The starting design is a nanobody (VHH) that sits against a largely helical surface of intercellular adhesion protein R from Eubacteriales.

Target sequence: MKRNTKEAILLAALHLFADKGYDGVSVRDIAEAVGIRQSSLYKHYESKQDIFDHILIQMEVQYQQMTQEVRAPQGDMAAVASAYERITTEELKAIARGMFFYWTESDYASQFRKMLMIEQYKSEAKSRLYHEYLTEGPLKYMTELFRLLIERECFIQEDEAFLALEFYAPIFFLMNKYDSGAKRDVLITQLDQHIEHFADHYRKD

Starting nanobody: EVQLVESGGGLVQTGDSLRLSCAASGSIGEYAIMAWFRQAPGKQRELVARVLSGGSTYYADFAKVRFTISRDTAKQTVYLQMSSLRPEDTAVYYCAVIQGLNRYWGQGTQVTVSS

Folding the sequences together gives this model.
Amino acid sequence: MKRNTKEAILLAALHLFADKGYDGVSVRDIAEAVGIRQSSLYKHYESKQDIFDHILIQMEVQYQQMTQEVRAPQGDMAAVASAYERITTEELKAIARGMFFYWTESDYASQFRKMLMIEQYKSEAKSRLYHEYLTEGPLKYMTELFRLLIERECFIQEDEAFLALEFYAPIFFLMNKYDSGAKRDVLITQLDQHIEHFADHYRKD
Amino acid sequence: EVQLVESGGGLVQTGDSLRLSCAASGSIGEYAIMAWFRQAPGKQRELVARVLSGGSTYYADFAKVRFTISRDTAKQTVYLQMSSLRPEDTAVYYCAVIQGLNRYWGQGTQVTVSS
């Protein structure tokens, strides 16, 4: 792999933000971590804020790539719902494992998640950003997906927002256990059991 | 709930200019990314330009010289100034807001450039 300087700056900044928080990192710190002059960094980014903004757009790009790699349904919500209508429980487990280990083990995604976890306490804007990526955003997406799946009689009649919460909250909890050193094989077993139990209880055949 | 309303499309001639605008209703986050995409008949939707919360912009190659994106953060509005329009610019133009891992789309506005 050959990284250009712009990518190297972005990754170095992400790691520093995840370690020390946004306010604890200077542009000089980032330049030093890359091994370039601060003036060279400014050829690529306008400011520390600009670097942070590019971390956000790069996260979206990488998420789209990950979704393809784990074969998660993509497209508008109608297309996504149609795809999930046909997915087996074993395929759902495979998708869930792919997404779980992306967020916990991918260098970029795991550092991004840790950065937001630190930043959520620093301002209302950063707290909102954390929730957009890691709680309310995922829940809103899943709520709409479950609404469509219920409408199509793929799932039993339930409050779709509660269903989204029941599905997502255990997975989010397991990600936090991973961060604290819980064993990988234990977490895979718990994740698989959760998916199996959720599907057995709520899906219609 | 974020809703997006585009305006400014229409029928124009080769060489004309158009300015598209898109206003977001509902609160968008401070770090939301605003963008324009387009979709020509039989083609995939493609990025035209985006503007980040700090003002940094990106343009697709076809747009770099002829198009300018800008945003008014207070109004939650994004603009696309299109100059020297060509028949190949004919498409439905979509406003997008990227917030977290979700994308919100407007209904689109038709731009038709006649020869």

Residues are numbered sequentially along each chain, not by an antibody scheme. All structures and binding effects here are computed, not measured.

In CDR1, Y31 rests against target F52, L56, A125, K126 and L129. CDR2 lies along target D50, D53, H54 and I57. In CDR3, L101 nestles against target Y63, W103 and Y133, while R103 forms a salt bridge with target E60. Each variant is built on and compared with the parent, the best design so far.

## Variant 1: position 103

R103Y leaves computed binding essentially unchanged. In CDR3, the salt bridge to target E60 gives way to a tyrosine that hydrogen-bonds to and packs against the same glutamate, apparently an even trade. The parent stays.

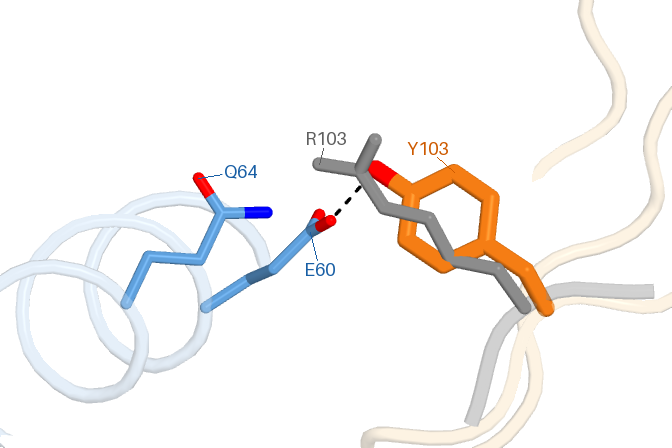
R103Y near target E60 and Q64, with the old side chain gray, the new one orange and target residues blue. These views use one predicted model apiece and draw its polar contacts as dashes; the text goes by what most predictions agree on, which may be fewer bonds.

## Variant 2: positions 30 and 31

With E30I and Y31H, computed binding goes down sharply. In CDR1, I30 loses the glutamate's contact with target A125, and H31 retains only target L129. The smaller, more polar ring probably covers this hydrophobic patch poorly, though either substitution could be responsible. Both are dropped.

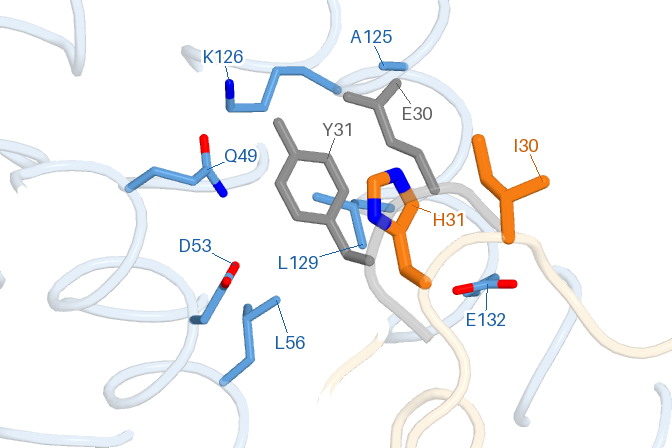
Y31H and E30I beside target L56, A125, K126 and L129.

## Variant 3: positions 53, 101 and 103

S53A, L101K and R103K together are predicted to impair binding severely and are discarded. No reliable pose emerges, so the new contacts are unknown. Alanine cannot keep the serine's hydrogen bond to target D53, and K101 would bring a charge among the target's aromatic rings, a plausible cost.

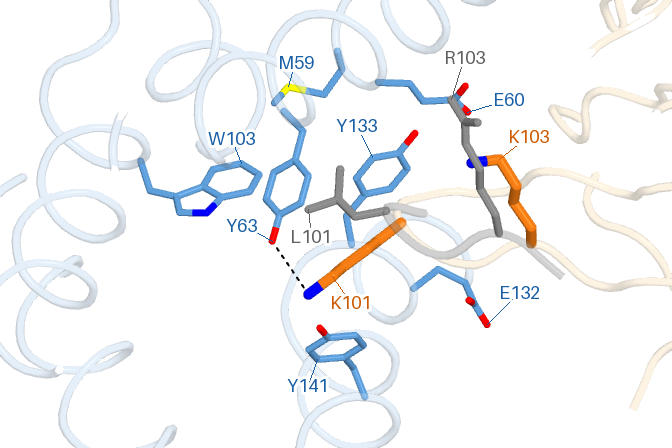
L101K and R103K with target E60, Y63, W103 and Y133.

## Variant 4: positions 31, 100 and 101

The combination of Y31F, G100A and L101F underperforms in silico and is not kept. F31 preserves the tyrosine's contacts, A100 packs against target E132 and Y133, and F101 additionally reaches target M59 and E60. However, binder S27 loses its hydrogen bonds to target R128, and binder Q99 leaves target E132. Added bulk may disturb neighboring contacts.

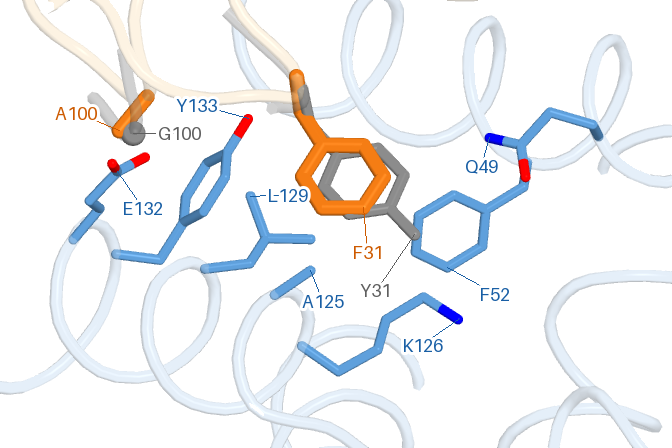
Y31F and G100A among target F52, L129, E132 and Y133.

## Variant 5: position 31

Y31L alone is predicted to impair binding. Leucine holds on to target A125 and L129 but misses F52, L56 and K126. Hydrophobicity therefore seems insufficient here without the reach of a large ring. Y31 stays.

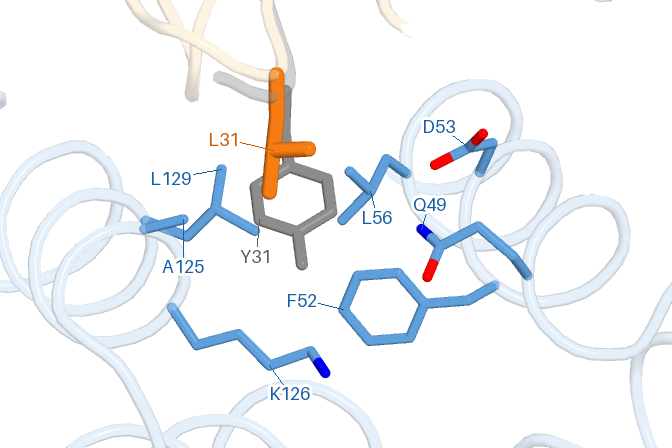
Y31L facing target F52, L56, A125, K126 and L129.

## Variant 6: positions 56 and 102

S56L with N102L outperforms the parent in silico and replaces it. In CDR2, position 56 trades a hydrogen bond to target D50 for packing against target D53, H54 and I57. In CDR3, position 102 trades one to the target G137 backbone for packing against G137 and K140. Binder L101 also gains a backbone hydrogen bond with target E132. Burying more surface probably helps, but the two leucines' contributions cannot be separated.

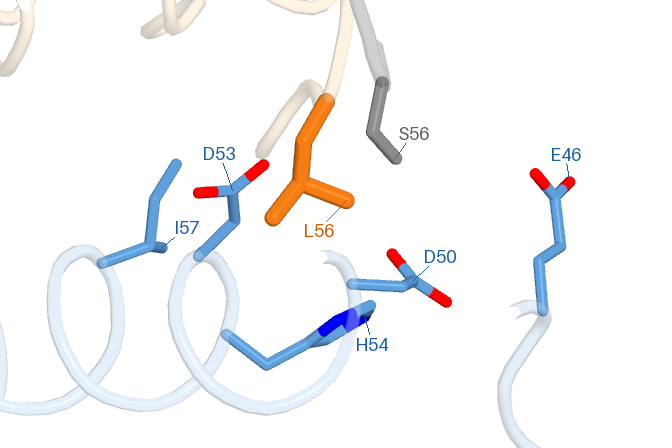
S56L alongside target D50, D53, H54 and I57.

## Variant 7: position 29

Computed binding goes up with G29S, which is carried forward. The CDR1 glycine only grazed target R128 and E132, whereas serine packs against R128 and hydrogen-bonds to E132. These contacts apparently outweigh the loss of binder S27's hydrogen bonds to target R128.

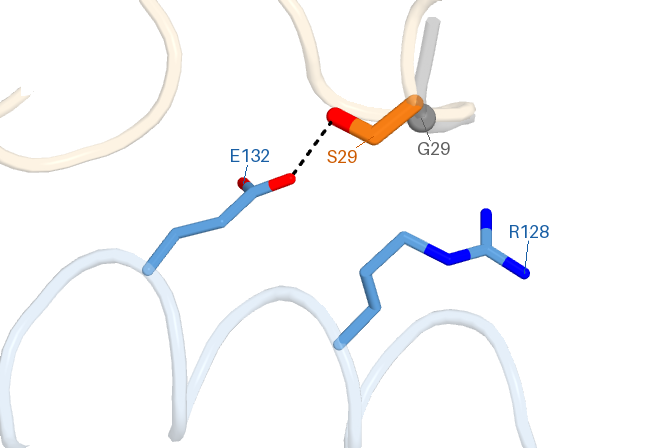
G29S next to target R128 and E132.

## Variant 8: position 56

L56F is predicted to impair binding greatly. The ring abandons target D53, H54 and I57 for D50, and binder Y31 loses target F52 and K126. Phenylalanine seems too bulky or rigid for the leucine's place, so the parent keeps L56.

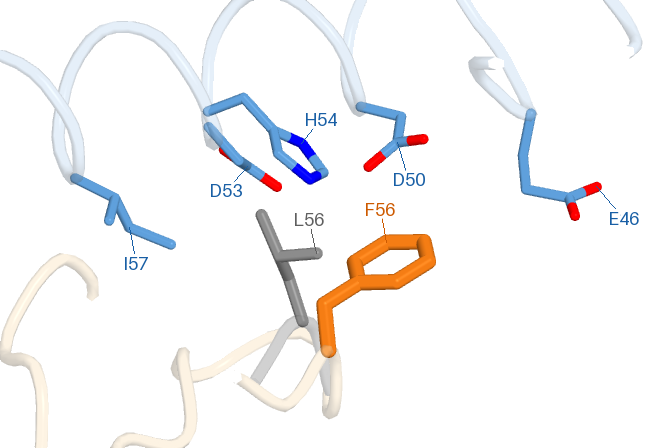
L56F with target D50, D53, H54 and I57.

## Variant 9: positions 52, 101 and 103

Combining L52F, L101Y and R103S sends computed binding far down, and the parent is retained. The complex cannot be modelled with confidence. Rings replace leucines that fitted against target D53 and I57 (from CDR2) and Y63, Y133 and P138 (from CDR3), while serine gives up the salt bridge to target E60. Any of these could matter.

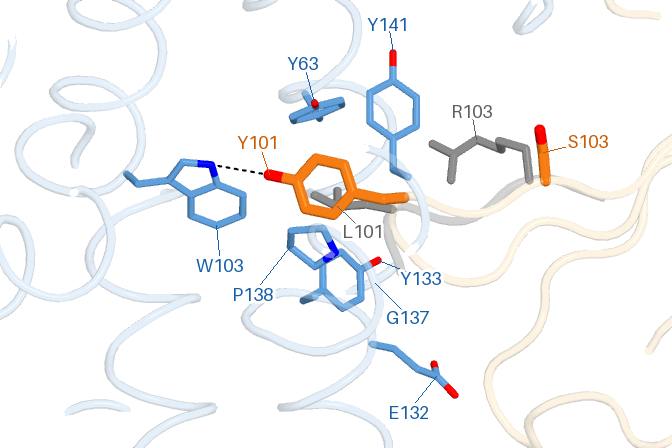
L101Y and R103S near target Y63, W103, Y133 and P138.

## Variant 10: position 58

Y58S is predicted to improve binding and joins the parent. The CDR2 tyrosine packed against target I57 and V61, while serine only brushes I57. The contacts do not explain the gain.

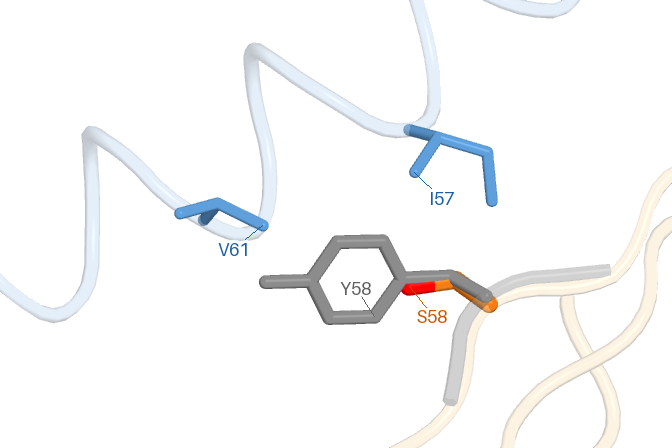
Y58S opposite target I57 and V61.

## Variant 11: positions 98 and 100

I98V plus G100K underperforms badly in silico and is set aside. No dependable pose is found. In the parent's CDR3, I98 packs against target E60, and G100 lies close to target E60, E132 and Y133. Despite the nearby acids, there may be no room for lysine, and valine may fall short of E60.

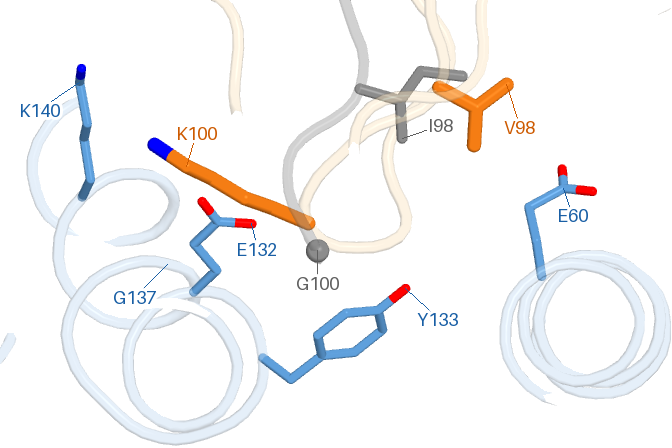
G100K and I98V with target E60, E132 and Y133.

## Variant 12: positions 31, 52 and 58

Computed binding drops steeply with Y31Q, L52K and S58Y, so none is kept. The pose is too uncertain to read. Glutamine removes the ring from the patch around target F52 and L129, lysine puts a charge where leucine met target D53 and I57, and S58Y undoes the previous gain.

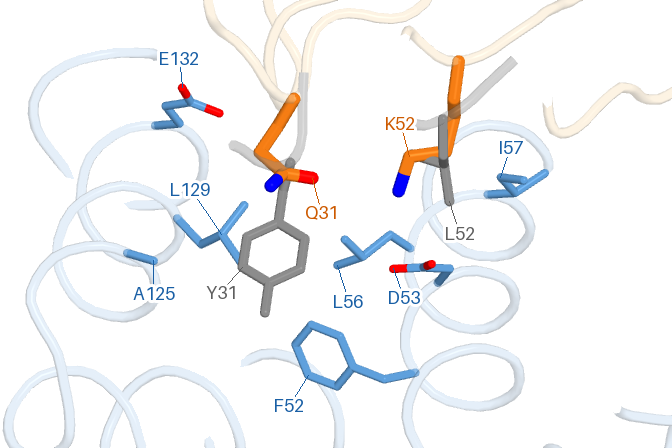
Y31Q and L52K near target F52, D53, I57 and L129.

## Variant 13: positions 99, 100 and 101

Q99R, G100A and L101F are together predicted to impair binding heavily, leaving the parent in place. R99 adds a salt bridge to target E132, A100 packs against target E132 and Y133, and F101 reaches target W103. Yet position 101 loses its backbone hydrogen bond with target E132. G100A and L101F also appeared in variant 4, suggesting that this loop tolerates extra bulk poorly.

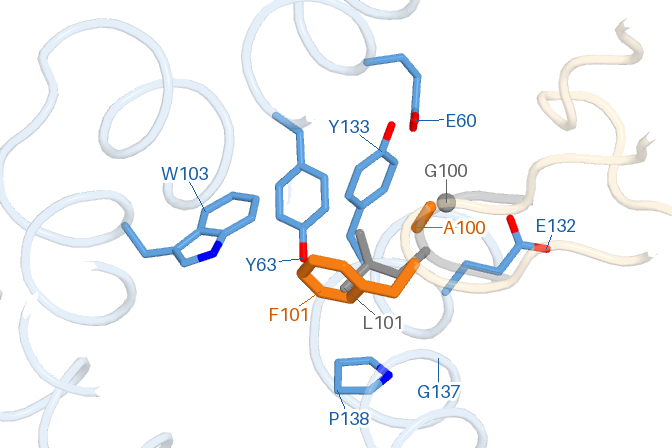
L101F and G100A among target Y63, W103, E132 and Y133.

## Variant 14: positions 32, 50 and 103

With A32S, R50A and R103Y, computed binding goes up, and all three enter the parent. Position 32 makes no lasting target contact before or after. A50 keeps target I57 but releases E60. Y103 replaces the salt bridge with hydrogen bonds to target E60 and Q64, and packs against E60 and Q74. Binder framework residues F37 and R45 now engage target Q64, Q68 and G75.

R103Y alone was neutral in variant 1, so its context probably matters. Trimming binder R50 may let this face settle closer, though no variant isolates that effect.

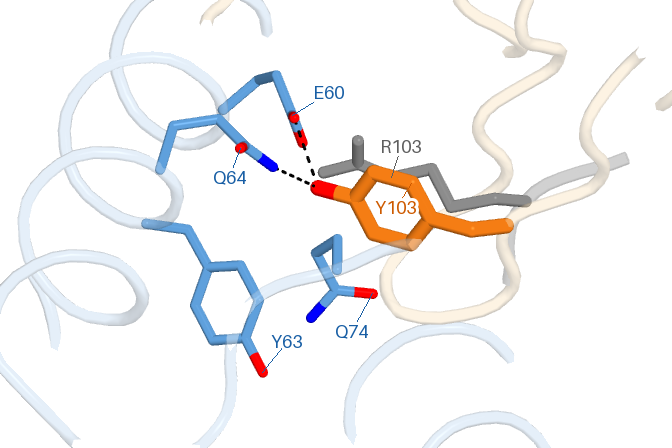
R103Y with target E60, Y63, Q64 and Q74.

## Variant 15: positions 29 and 57

The pair S29I and T57D underperforms by a wide margin in silico and is dropped. I29 packs against target R128, L129 and E132 but cannot keep the serine's hydrogen bond to E132. Binder position 57 scarcely meets the target either way, although aspartate adds negative charge to a loop facing target D53. Either change could be costly.

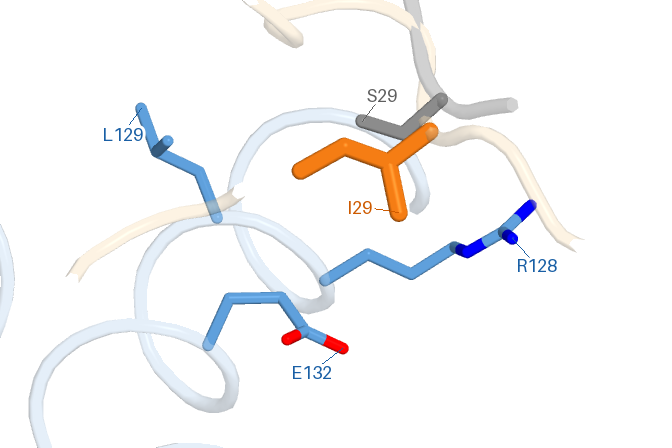
S29I beside target R128, L129 and E132.

## Variant 16: positions 33, 56 and 98

I33W, L56I and I98Y are predicted to impair binding markedly and are not adopted. W33 exchanges target I57 for V61, binder I56 retains only target I57, and Y98 moves from target E60 to Q64. The whole pose shifts, perhaps pushed by the larger rings, and CDR1 loses contacts with target F52, A125 and E132.

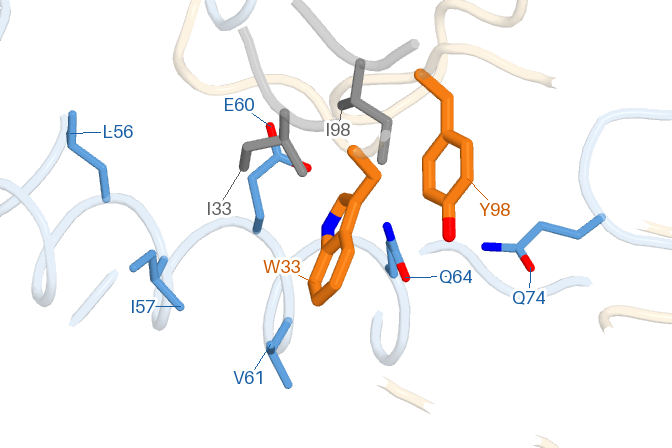
I33W and I98Y near target I57, E60, V61 and Q64.

## The resulting design

Variant 14 is the best overall. It carries G29S, A32S, R50A, S56L, Y58S, N102L and R103Y, has a confidently modelled interface, and far outperforms the starting design in silico.

Final sequence: EVQLVESGGGLVQTGDSLRLSCAASGSISEYSIMAWFRQAPGKQRELVAAVLSGGLTSYADFAKVRFTISRDTAKQTVYLQMSSLRPEDTAVYYCAVIQGLLYYWGQGTQVTVSS

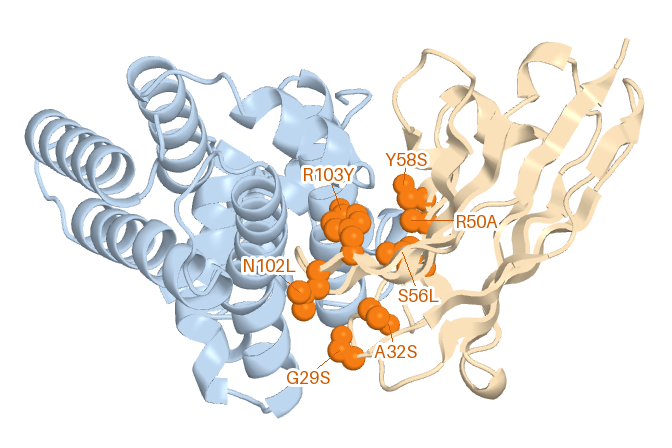
The final complex, with the target pale blue, the binder pale orange and side chains that differ from the start as orange spheres.

## What this target wants

The predictions favor a large aromatic ring at binder position 31, covering target F52, L56, A125 and L129, and a small hydrogen-bonding residue at 29, facing target E132. In CDR2, they favor leucine at 56 against target D53, H54 and I57, with serine at 58. In CDR3, they favor G100, then L101 against target Y63, Y133 and P138, and L102 against target G137 and K140. Tyrosine at 103, alongside alanine at 50, suits target E60 and Q64. The support for positions 50 and 100 to 103 comes from combined substitutions and is less certain.

The predictions argue against shrinking binder Y31 or placing phenylalanine at 56. More tentatively, they disfavor new rings at 33, 52, 98 or 101 and positive charges at 99 to 101. Extra contacts alone do not guarantee better computed binding: this surface seems to reward side chains that fit without displacing their neighbors.